The target is a glutaredoxin domain-containing protein from leotiomyceta.

Target sequence: MTVPKNKDDAPKEKEQAPETDDHAEAKDELNAILKRAPIIVFSKSYCPFSAKAKSILLKKYSIVPEPYVVELDHHKLGRALQSVLGESTGRRTVPNVLVNGKSIGGGDDVSALDQEDQLASTLKNLGGKWIQEVTRKNQEE

Starting binder, a 65-residue minibinder: QQEELNEDEPLSEEAYERLNEIVEERFSPAEQRRFHRRVLRYVRRQGLGFTARTFRRMYRMVLSQ

Predicted starting complex, target first:
Amino acid sequence: MTVPKNKDDAPKEKEQAPETDDHAEAKDELNAILKRAPIIVFSKSYCPFSAKAKSILLKKYSIVPEPYVVELDHHKLGRALQSVLGESTGRRTVPNVLVNGKSIGGGDDVSALDQEDQLASTLKNLGGKWIQEVTRKNQEE
Amino acid sequence: QQEELNEDEPLSEEAYERLNEIVEERFSPAEQRRFHRRVLRYVRRQGLGFTARTFRRMYRMVLSQ
Repeated sequence: MTVPKNKDDAPKEKEQAPETDDHAEAKDELNAILKRAPIIVFSKSYCPFSAKAKSILLKKYSIVPEPYVVELDHHKLGRALQSVLGESTGRRTVPNVLVNGKSIGGGDDVSALDQEDQLASTLKNLGGKWIQEVTRKNQEE
Repeated sequence: QQEELNEDEPLSEEAYERLNEIVEERFSPAEQRRFHRRVLRYVRRQGLGFTARTFRRMYRMVLSQ
């Protein structure tokens, strides 16, 4: 029981801010993260569903630019980022896969799109000109 | 129709997160790392068929240390 939830939720500075300092910082960090790649995977390193989404997007498919993975459990602002993602996308759980800032869901959603042969088209449609390549690798998978 | 978690049905992402909140509440950071390592090892061997029964079994294994 090492979660200092009251300190993470409490205003730290600028008592007039309607949100915590971590929350405002997380909004800025989210914007910076979204500029790193057209496809962002918000993940936790221990989560088996996150591992499934990463396996599909990084191993089963060849995608350029490569999807950018953010491990929230290792990120300084991870809890605040997760909260901001819940507010902006409607999805608080991980994995959360964003394409140009729009959530396409979690591991089950990515898997379903892949099984329906619609993952590549979905990524290209949402990613637009920023995405250069999305192809399924011809592997034994 | 089915609103309750079946012990032998694979956990959804949401159900897993809810059960993992119990781990976060009751385990020390070291115990949490051991639990998570067991889960990922299991999934690597068996795939995502991770049920509530399996979750509870791994939870108990950590308690017995």

Every structure and every verdict on binding below is computed, the verdicts resting on scores of predicted interfaces, and none has been measured.

The first mutant carries E17M, a mutation in helix 1 of the starting design, which serves as the first incumbent. Regarding the target, the E17M variant is predicted to be about as good a binder as the incumbent, which therefore stays. The binder's Glu17 only grazes the target's Thr93 and Val94, while Met17 packs against Val94. The pose also shifts, and the binder's Glu13 now reaches Asp108. A nonpolar side chain suits valine, but the extra contact brings no clear predicted gain.

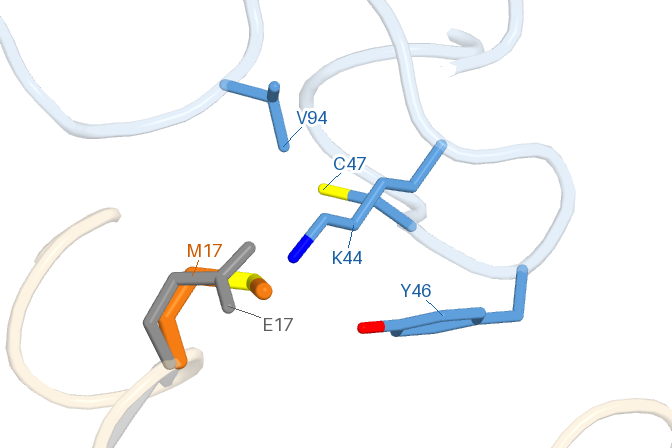
Close-up of E17M near the target's Lys44, Tyr46, Cys47 and Val94, with the old side chain gray, the new one orange and target residues blue. Throughout, dashed lines are the polar contacts of just the one model drawn; the discussion ignores those that don't recur across predictions.

The second mutant combines E13I + R26L, both in helix 1. The E13I + R26L variant's predicted binding to the target falls far below the incumbent's, so neither mutation is kept. In the incumbent, Glu13 packs against the target's Phe49 and Gly106, forms a salt bridge with Arg91 and hydrogen-bonds through its side chain to the backbone of Gly107 and Asp108, despite lying near the like charge of Asp108. Arg26 has no steady target contact. The mutant has no reliably modelled pose, so its new contacts cannot be read. Isoleucine cannot replace the charge of glutamate, a likely part of the problem, though the pair leaves the blame unassigned.

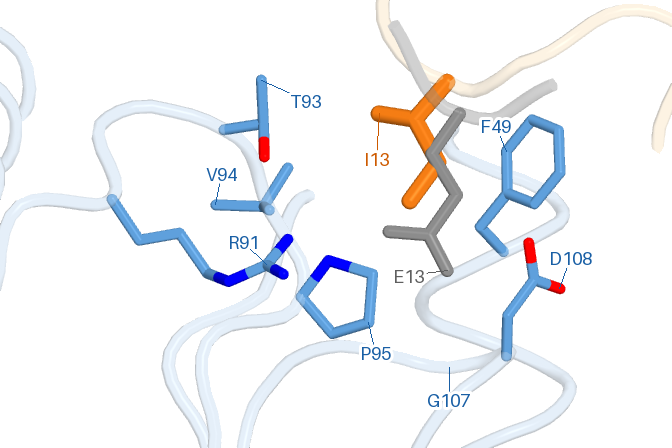
Close-up of E13I, with the target's Phe49, Arg91, Thr93, Val94, Pro95, Gly107 and Asp108.

The third mutant has a single mutation, E13L. Against the target, the E13L form is predicted to perform far worse than the incumbent, and it is dropped. This time the change at position 13 stands alone. The glutamate's salt bridge to Arg91 and its hydrogen bonds to the target backbone are beyond leucine's chemistry, and the model again offers no trustworthy pose. The likely reason is that a nonpolar side chain, even one of useful size, cannot answer the positive charge of Arg91.

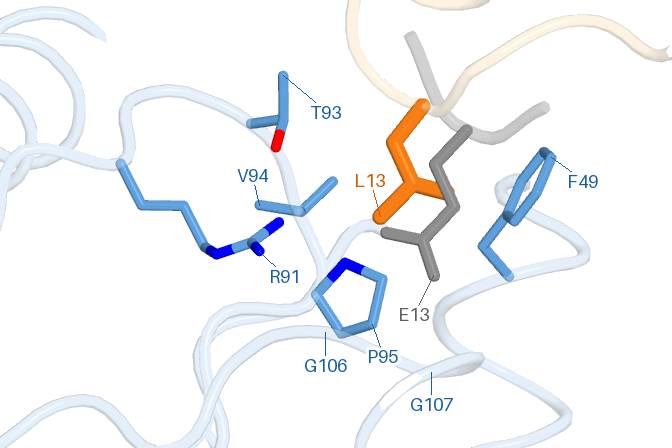
Close-up of E13L, with the target's Phe49, Arg91, Thr93, Val94, Pro95, Gly106 and Gly107.

Next come two neighbors in helix 1, E13R + E14R. It is through E13R + E14R that the binder is modified, and its predicted affinity for the target falls steeply; the incumbent remains. Glu13 holds the contacts already described, whereas Glu14 merely brushes the target's Thr93. No dependable pose emerges for the mutant. Arginine at position 13 would set positive charge against Arg91, which plausibly hurts, but the separate effect of E14R is unknown.

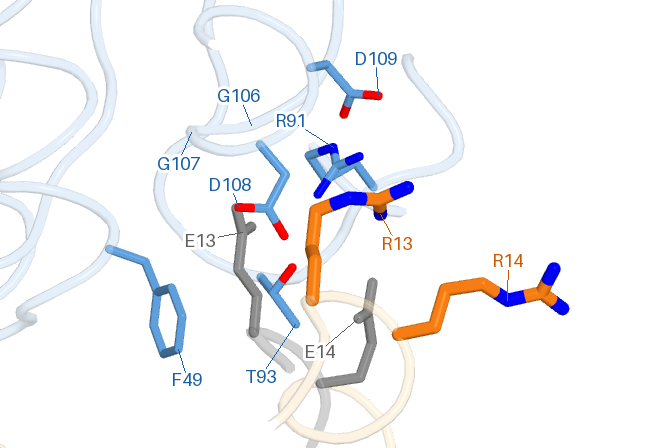
Close-up of E13R + E14R, with the target's Phe49, Arg91, Thr93, Gly106, Gly107, Asp108 and Asp109.

The fifth mutant pairs helix 1 with helix 2, as E13I + V43L. The effect of E13I + V43L on predicted binding is strongly detrimental, and the incumbent is unchanged. Val43 packs against the target's Pro48 before the mutation, and Glu13 supplies its charged and hydrogen-bonding contacts. Afterward the model cannot place the binder with confidence. Loss of the glutamate's charge is again a plausible cause; whether the larger leucine at position 43 also matters cannot be told from this pair.

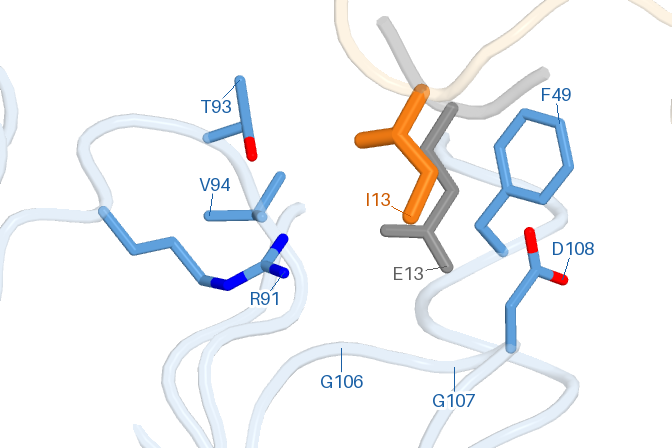
Close-up of E13I from the E13I + V43L mutant, with the target's Phe49, Arg91, Thr93, Val94, Gly106, Gly107 and Asp108.

The sixth mutant carries V39L, in helix 2. Checked in silico, V39L looks like an upgrade in binding, and it becomes part of the incumbent. Val39 packs against the target's Pro48, yet Leu39 makes only slight contact there. Meanwhile the binder's loop residue Phe50 gains packing against Pro48 and the target's Phe49. The contacts at position 39 do not themselves explain the improvement; the new ones made by Phe50 may contribute.

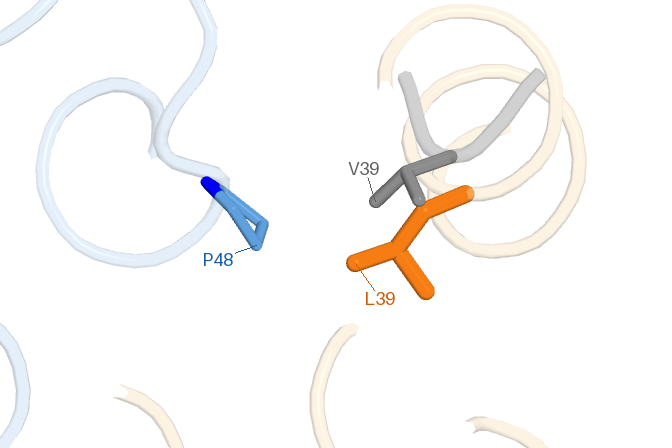
Close-up of V39L beside the target's Pro48.

Onto that incumbent go N20M + M58L, in helices 1 and 3. Regarding the target, the N20M + M58L variant is predicted to be a far better binder than the incumbent, and both mutations are carried forward. Asn20 barely meets the target's Tyr46, and Met20 has no steady contact at all; position 58 has none before or after. The pose shifts, however. The backbone of Glu13 gains a hydrogen bond to Asp108, Tyr16 packs against Cys47, and Glu17 forms a salt bridge with Arg91. Glu24 loses its hydrogen bond to Tyr46, while Leu40 and Leu48 lose packing against Pro48. The benefit may come through the new pose rather than direct contact, and the two mutations cannot be credited separately.

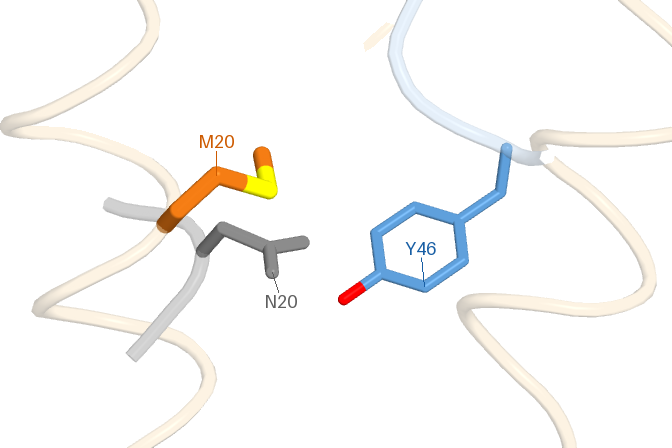
Close-up of N20M near the target's Tyr46.

The next mutant joins Y16R in helix 1 to H36F in helix 2. The Y16R + H36F variant's predicted binding to the target is far weaker than the incumbent's, and neither change is retained. Tyr16 packs against the target's Cys47, Pro48 and Phe49. Arg16 keeps only Phe49, though it adds a salt bridge with Asp108. At position 36, histidine and phenylalanine both pack against Tyr46. The binding pose is different, and a likely cost is the loss of tyrosine's aromatic surface, which the new salt bridge does not appear to repay. H36F is not tested alone.

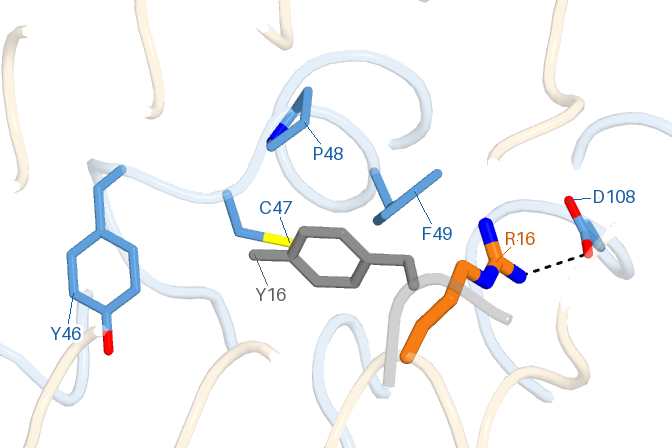
Close-up of Y16R, with the target's Tyr46, Cys47, Pro48, Phe49 and Asp108.

The following mutant changes a loop residue, F50I. Against the target, the F50I form is predicted to perform better than the incumbent, and it takes that place. Phe50 packs against the target's Pro48, and Ile50 does the same. Around it, Tyr42 gains packing against Pro48, and Leu48 gains it against Ala51 and Lys52. Isoleucine is smaller than phenylalanine but still nonpolar, so it may preserve the contact with proline while letting its neighbors fit better.

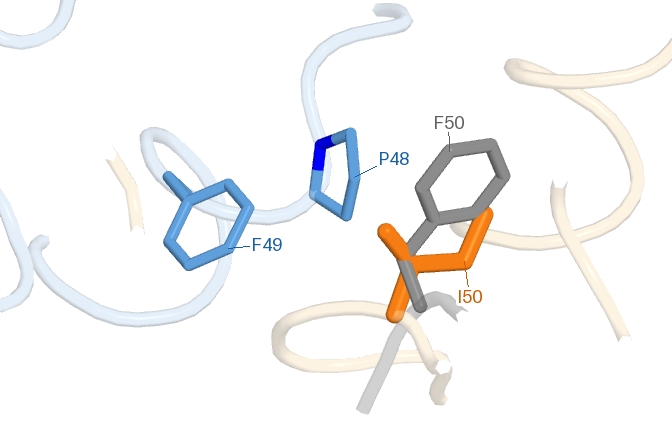
Close-up of F50I, with the target's Pro48 and Phe49.

Position 13 is then changed alone, by E13R. It is through E13R that the binder is modified, and its predicted affinity for the target drops sharply; glutamate stays in the incumbent. By now Glu13 also packs against Asp108, and its backbone hydrogen-bonds to that residue. Arg13 still packs against Phe49 and forms a salt bridge with Asp108, but it lies near the like charge of Arg91. Elsewhere, Glu17 loses its salt bridge with Arg91, Tyr42 its packing against Pro48 and Leu48 its packing against Ser55. The probable reason is charge: one new attraction does not make up for placing arginine near arginine.

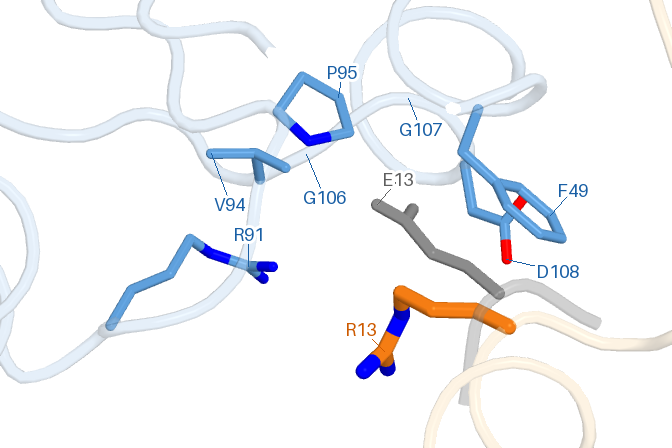
Close-up of E13R, with the target's Phe49, Arg91, Val94, Pro95, Gly106, Gly107 and Asp108.

Two helix 2 positions change together in L39Y + V43L. The effect of L39Y + V43L on predicted binding is severely detrimental, and the incumbent holds. Leu39 packs against the target's Tyr46, and Val43 against Tyr46 and Pro48; neither replacement has a steady target contact. In the shifted pose, Glu24 gains a salt bridge with Lys44, but the Glu13 backbone bond to Asp108 disappears, as does packing by Tyr16 on Cys47 and by Leu40 on Ser45. The replacements' larger size may disturb the packing, but the pair does not show which one does the harm.

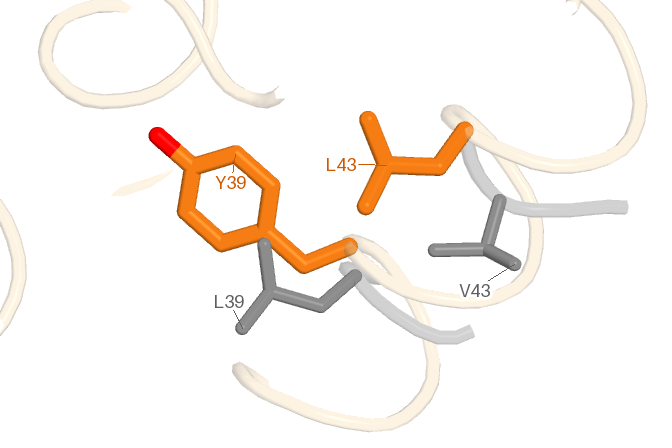
Close-up of L39Y + V43L, with no target residue close enough to be drawn.

The next mutation is S12Q, in the loop just before helix 1. Checked in silico, S12Q looks like a wash, and the incumbent keeps its serine. Both Ser12 and Gln12 only skim the target's Phe49 and Asp108. Both side chains are polar and uncharged, and such slight contact probably leaves little to gain or lose.

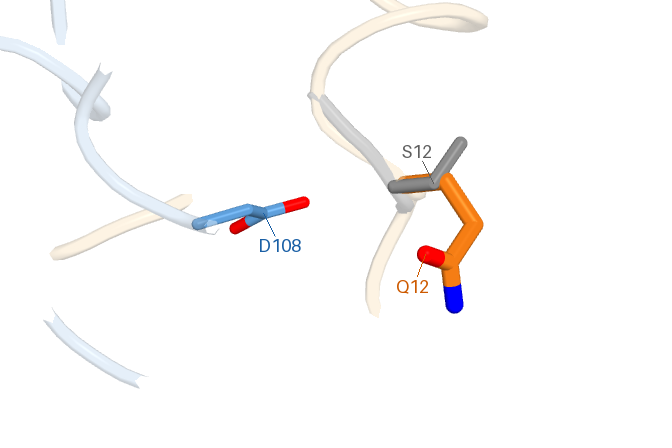
Close-up of S12Q near the target's Asp108.

Position 43 is next changed alone, by V43S. Regarding the target, the V43S variant is predicted to be a far worse binder than the incumbent, which keeps valine. Val43 packs against Tyr46 and Pro48, whereas Ser43 makes only faint contact with Pro48 and Ala51. Leu48 also loses its packing against Ser55, and the backbone hydrogen bond between the binder's Gly49 and the target's Pro48 is gone. Serine is smaller and polar, so it likely fills this nonpolar contact poorly.

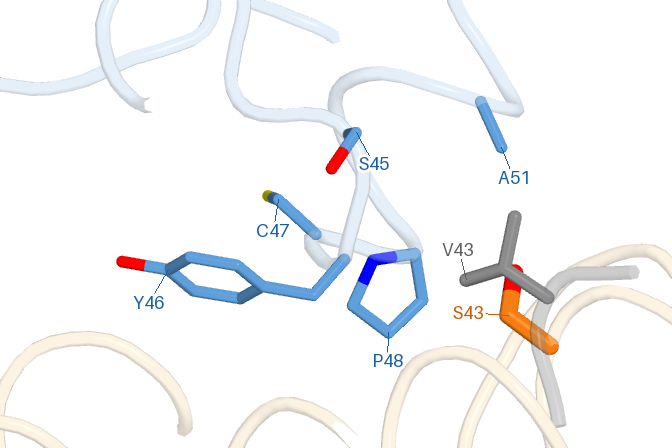
Close-up of V43S, with the target's Ser45, Tyr46, Cys47, Pro48 and Ala51.

Helix 1 and the loop change together in E13R + I50T. The E13R + I50T variant's predicted binding to the target lies far below the incumbent's, and both mutations are rejected. Arg13 is left near the like charge of Arg91, without the salt bridge to Asp108 seen when E13R stands alone. Thr50 hardly touches Pro48, where Ile50 packs. The contacts lost by Glu17, Tyr42 and Leu48 match those lost with E13R alone. Charge at position 13 is therefore a sufficient suspect, and any added harm from the more polar threonine remains uncertain.

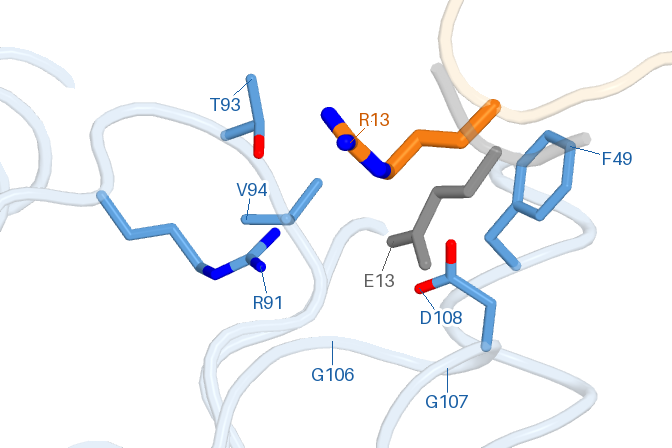
Close-up of E13R from the E13R + I50T mutant, with the target's Phe49, Arg91, Thr93, Val94, Gly106, Gly107 and Asp108.

Another mutant carries Y16E alone. Against the target, the Y16E form is predicted to perform far worse than the incumbent, where tyrosine remains. Tyr16 packs against Cys47, Pro48 and Phe49, but the model finds no dependable pose for the mutant. Glutamate brings charge and no aromatic ring, so it is probably a poor match for this largely nonpolar patch.

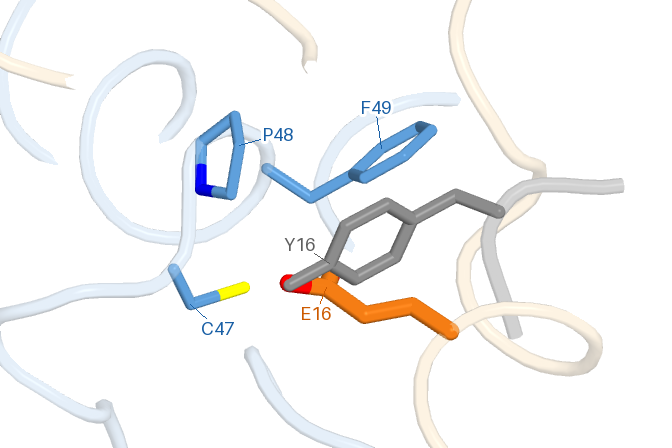
Close-up of Y16E, with the target's Cys47, Pro48 and Phe49.

A further mutant combines L40W + Y42F, both in helix 2. It is through L40W + Y42F that the binder is modified, and its predicted affinity for the target falls greatly; the incumbent stands. Leu40 packs against Ser45 and Tyr46. Trp40 packs against Tyr46, Pro48 and Ala51, and its side chain hydrogen-bonds to the backbone of Tyr46. Phe42, however, lacks the steady contact that Tyr42 has with Pro48. The pose shifts: Glu21 and Glu24 gain salt bridges with Arg92 and Lys44, and Glu24 a hydrogen bond to Tyr46, but Glu13 loses its backbone bond to Asp108, Tyr16 its packing on Cys47 and Glu17 its salt bridge with Arg91. The bulk of tryptophan may force this trade, though the pair does not isolate it.

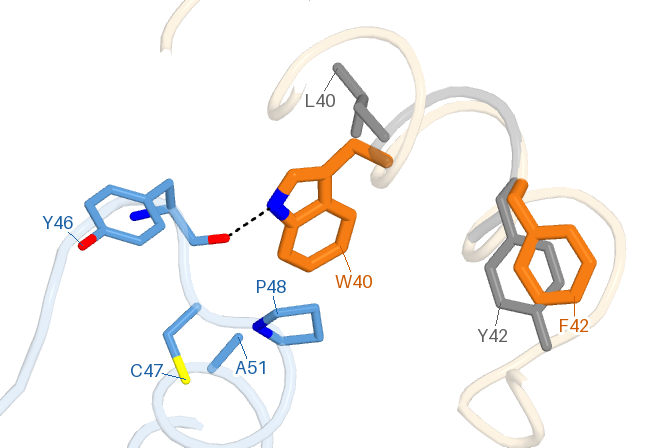
Close-up of L40W + Y42F, with the target's Tyr46, Cys47, Pro48 and Ala51.

The overall best design is the incumbent carrying V39L, N20M, M58L and F50I, predicted to bind far better than the starting design.

Final binder: QQEELNEDEPLSEEAYERLMEIVEERFSPAEQRRFHRRLLRYVRRQGLGITARTFRRLYRMVLSQ

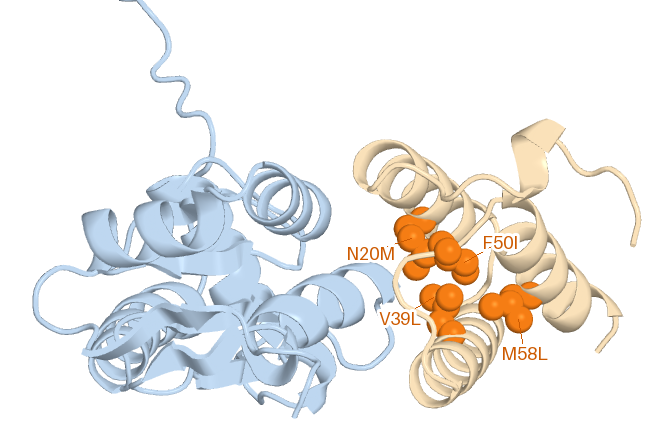
The whole final complex, with the target pale blue, the binder pale orange and the side chains that differ from the start shown as orange spheres.

For this target, the predictions favor a charged anchor beside a nonpolar patch. Position 13 calls for glutamate, which pairs with Arg91 and hydrogen-bonds to the backbone of Gly107 and Asp108. Leucine and arginine each fail there alone, and isoleucine fails in both pairs that include it. Position 16 favors tyrosine against Cys47, Pro48 and Phe49; glutamate fails alone, and arginine fails alongside H36F.

In helix 2, position 43 favors valine against Tyr46 and Pro48. Serine is predicted to be harmful, while leucine appears only in failing pairs and remains unresolved. Leucine is favored over valine at position 39, and tyrosine there is doubtful because it is tested only with V43L. Leu40 and Tyr42 are best kept together, since their joint replacement fails. In the loop, position 50 favors isoleucine over phenylalanine for contact with Pro48; threonine is unproven because it comes only with E13R.

Some positions call for less certainty. Serine and glutamine look equivalent at position 12. Methionine at position 17 looks neutral in the starting design, but is untested once Glu17 pairs with Arg91. N20M + M58L is favored as a pair, without evidence for either half. Above all, the predictions advise against placing positive charge near Arg91 at position 13, or giving up nonpolar packing around Pro48 for a new polar contact.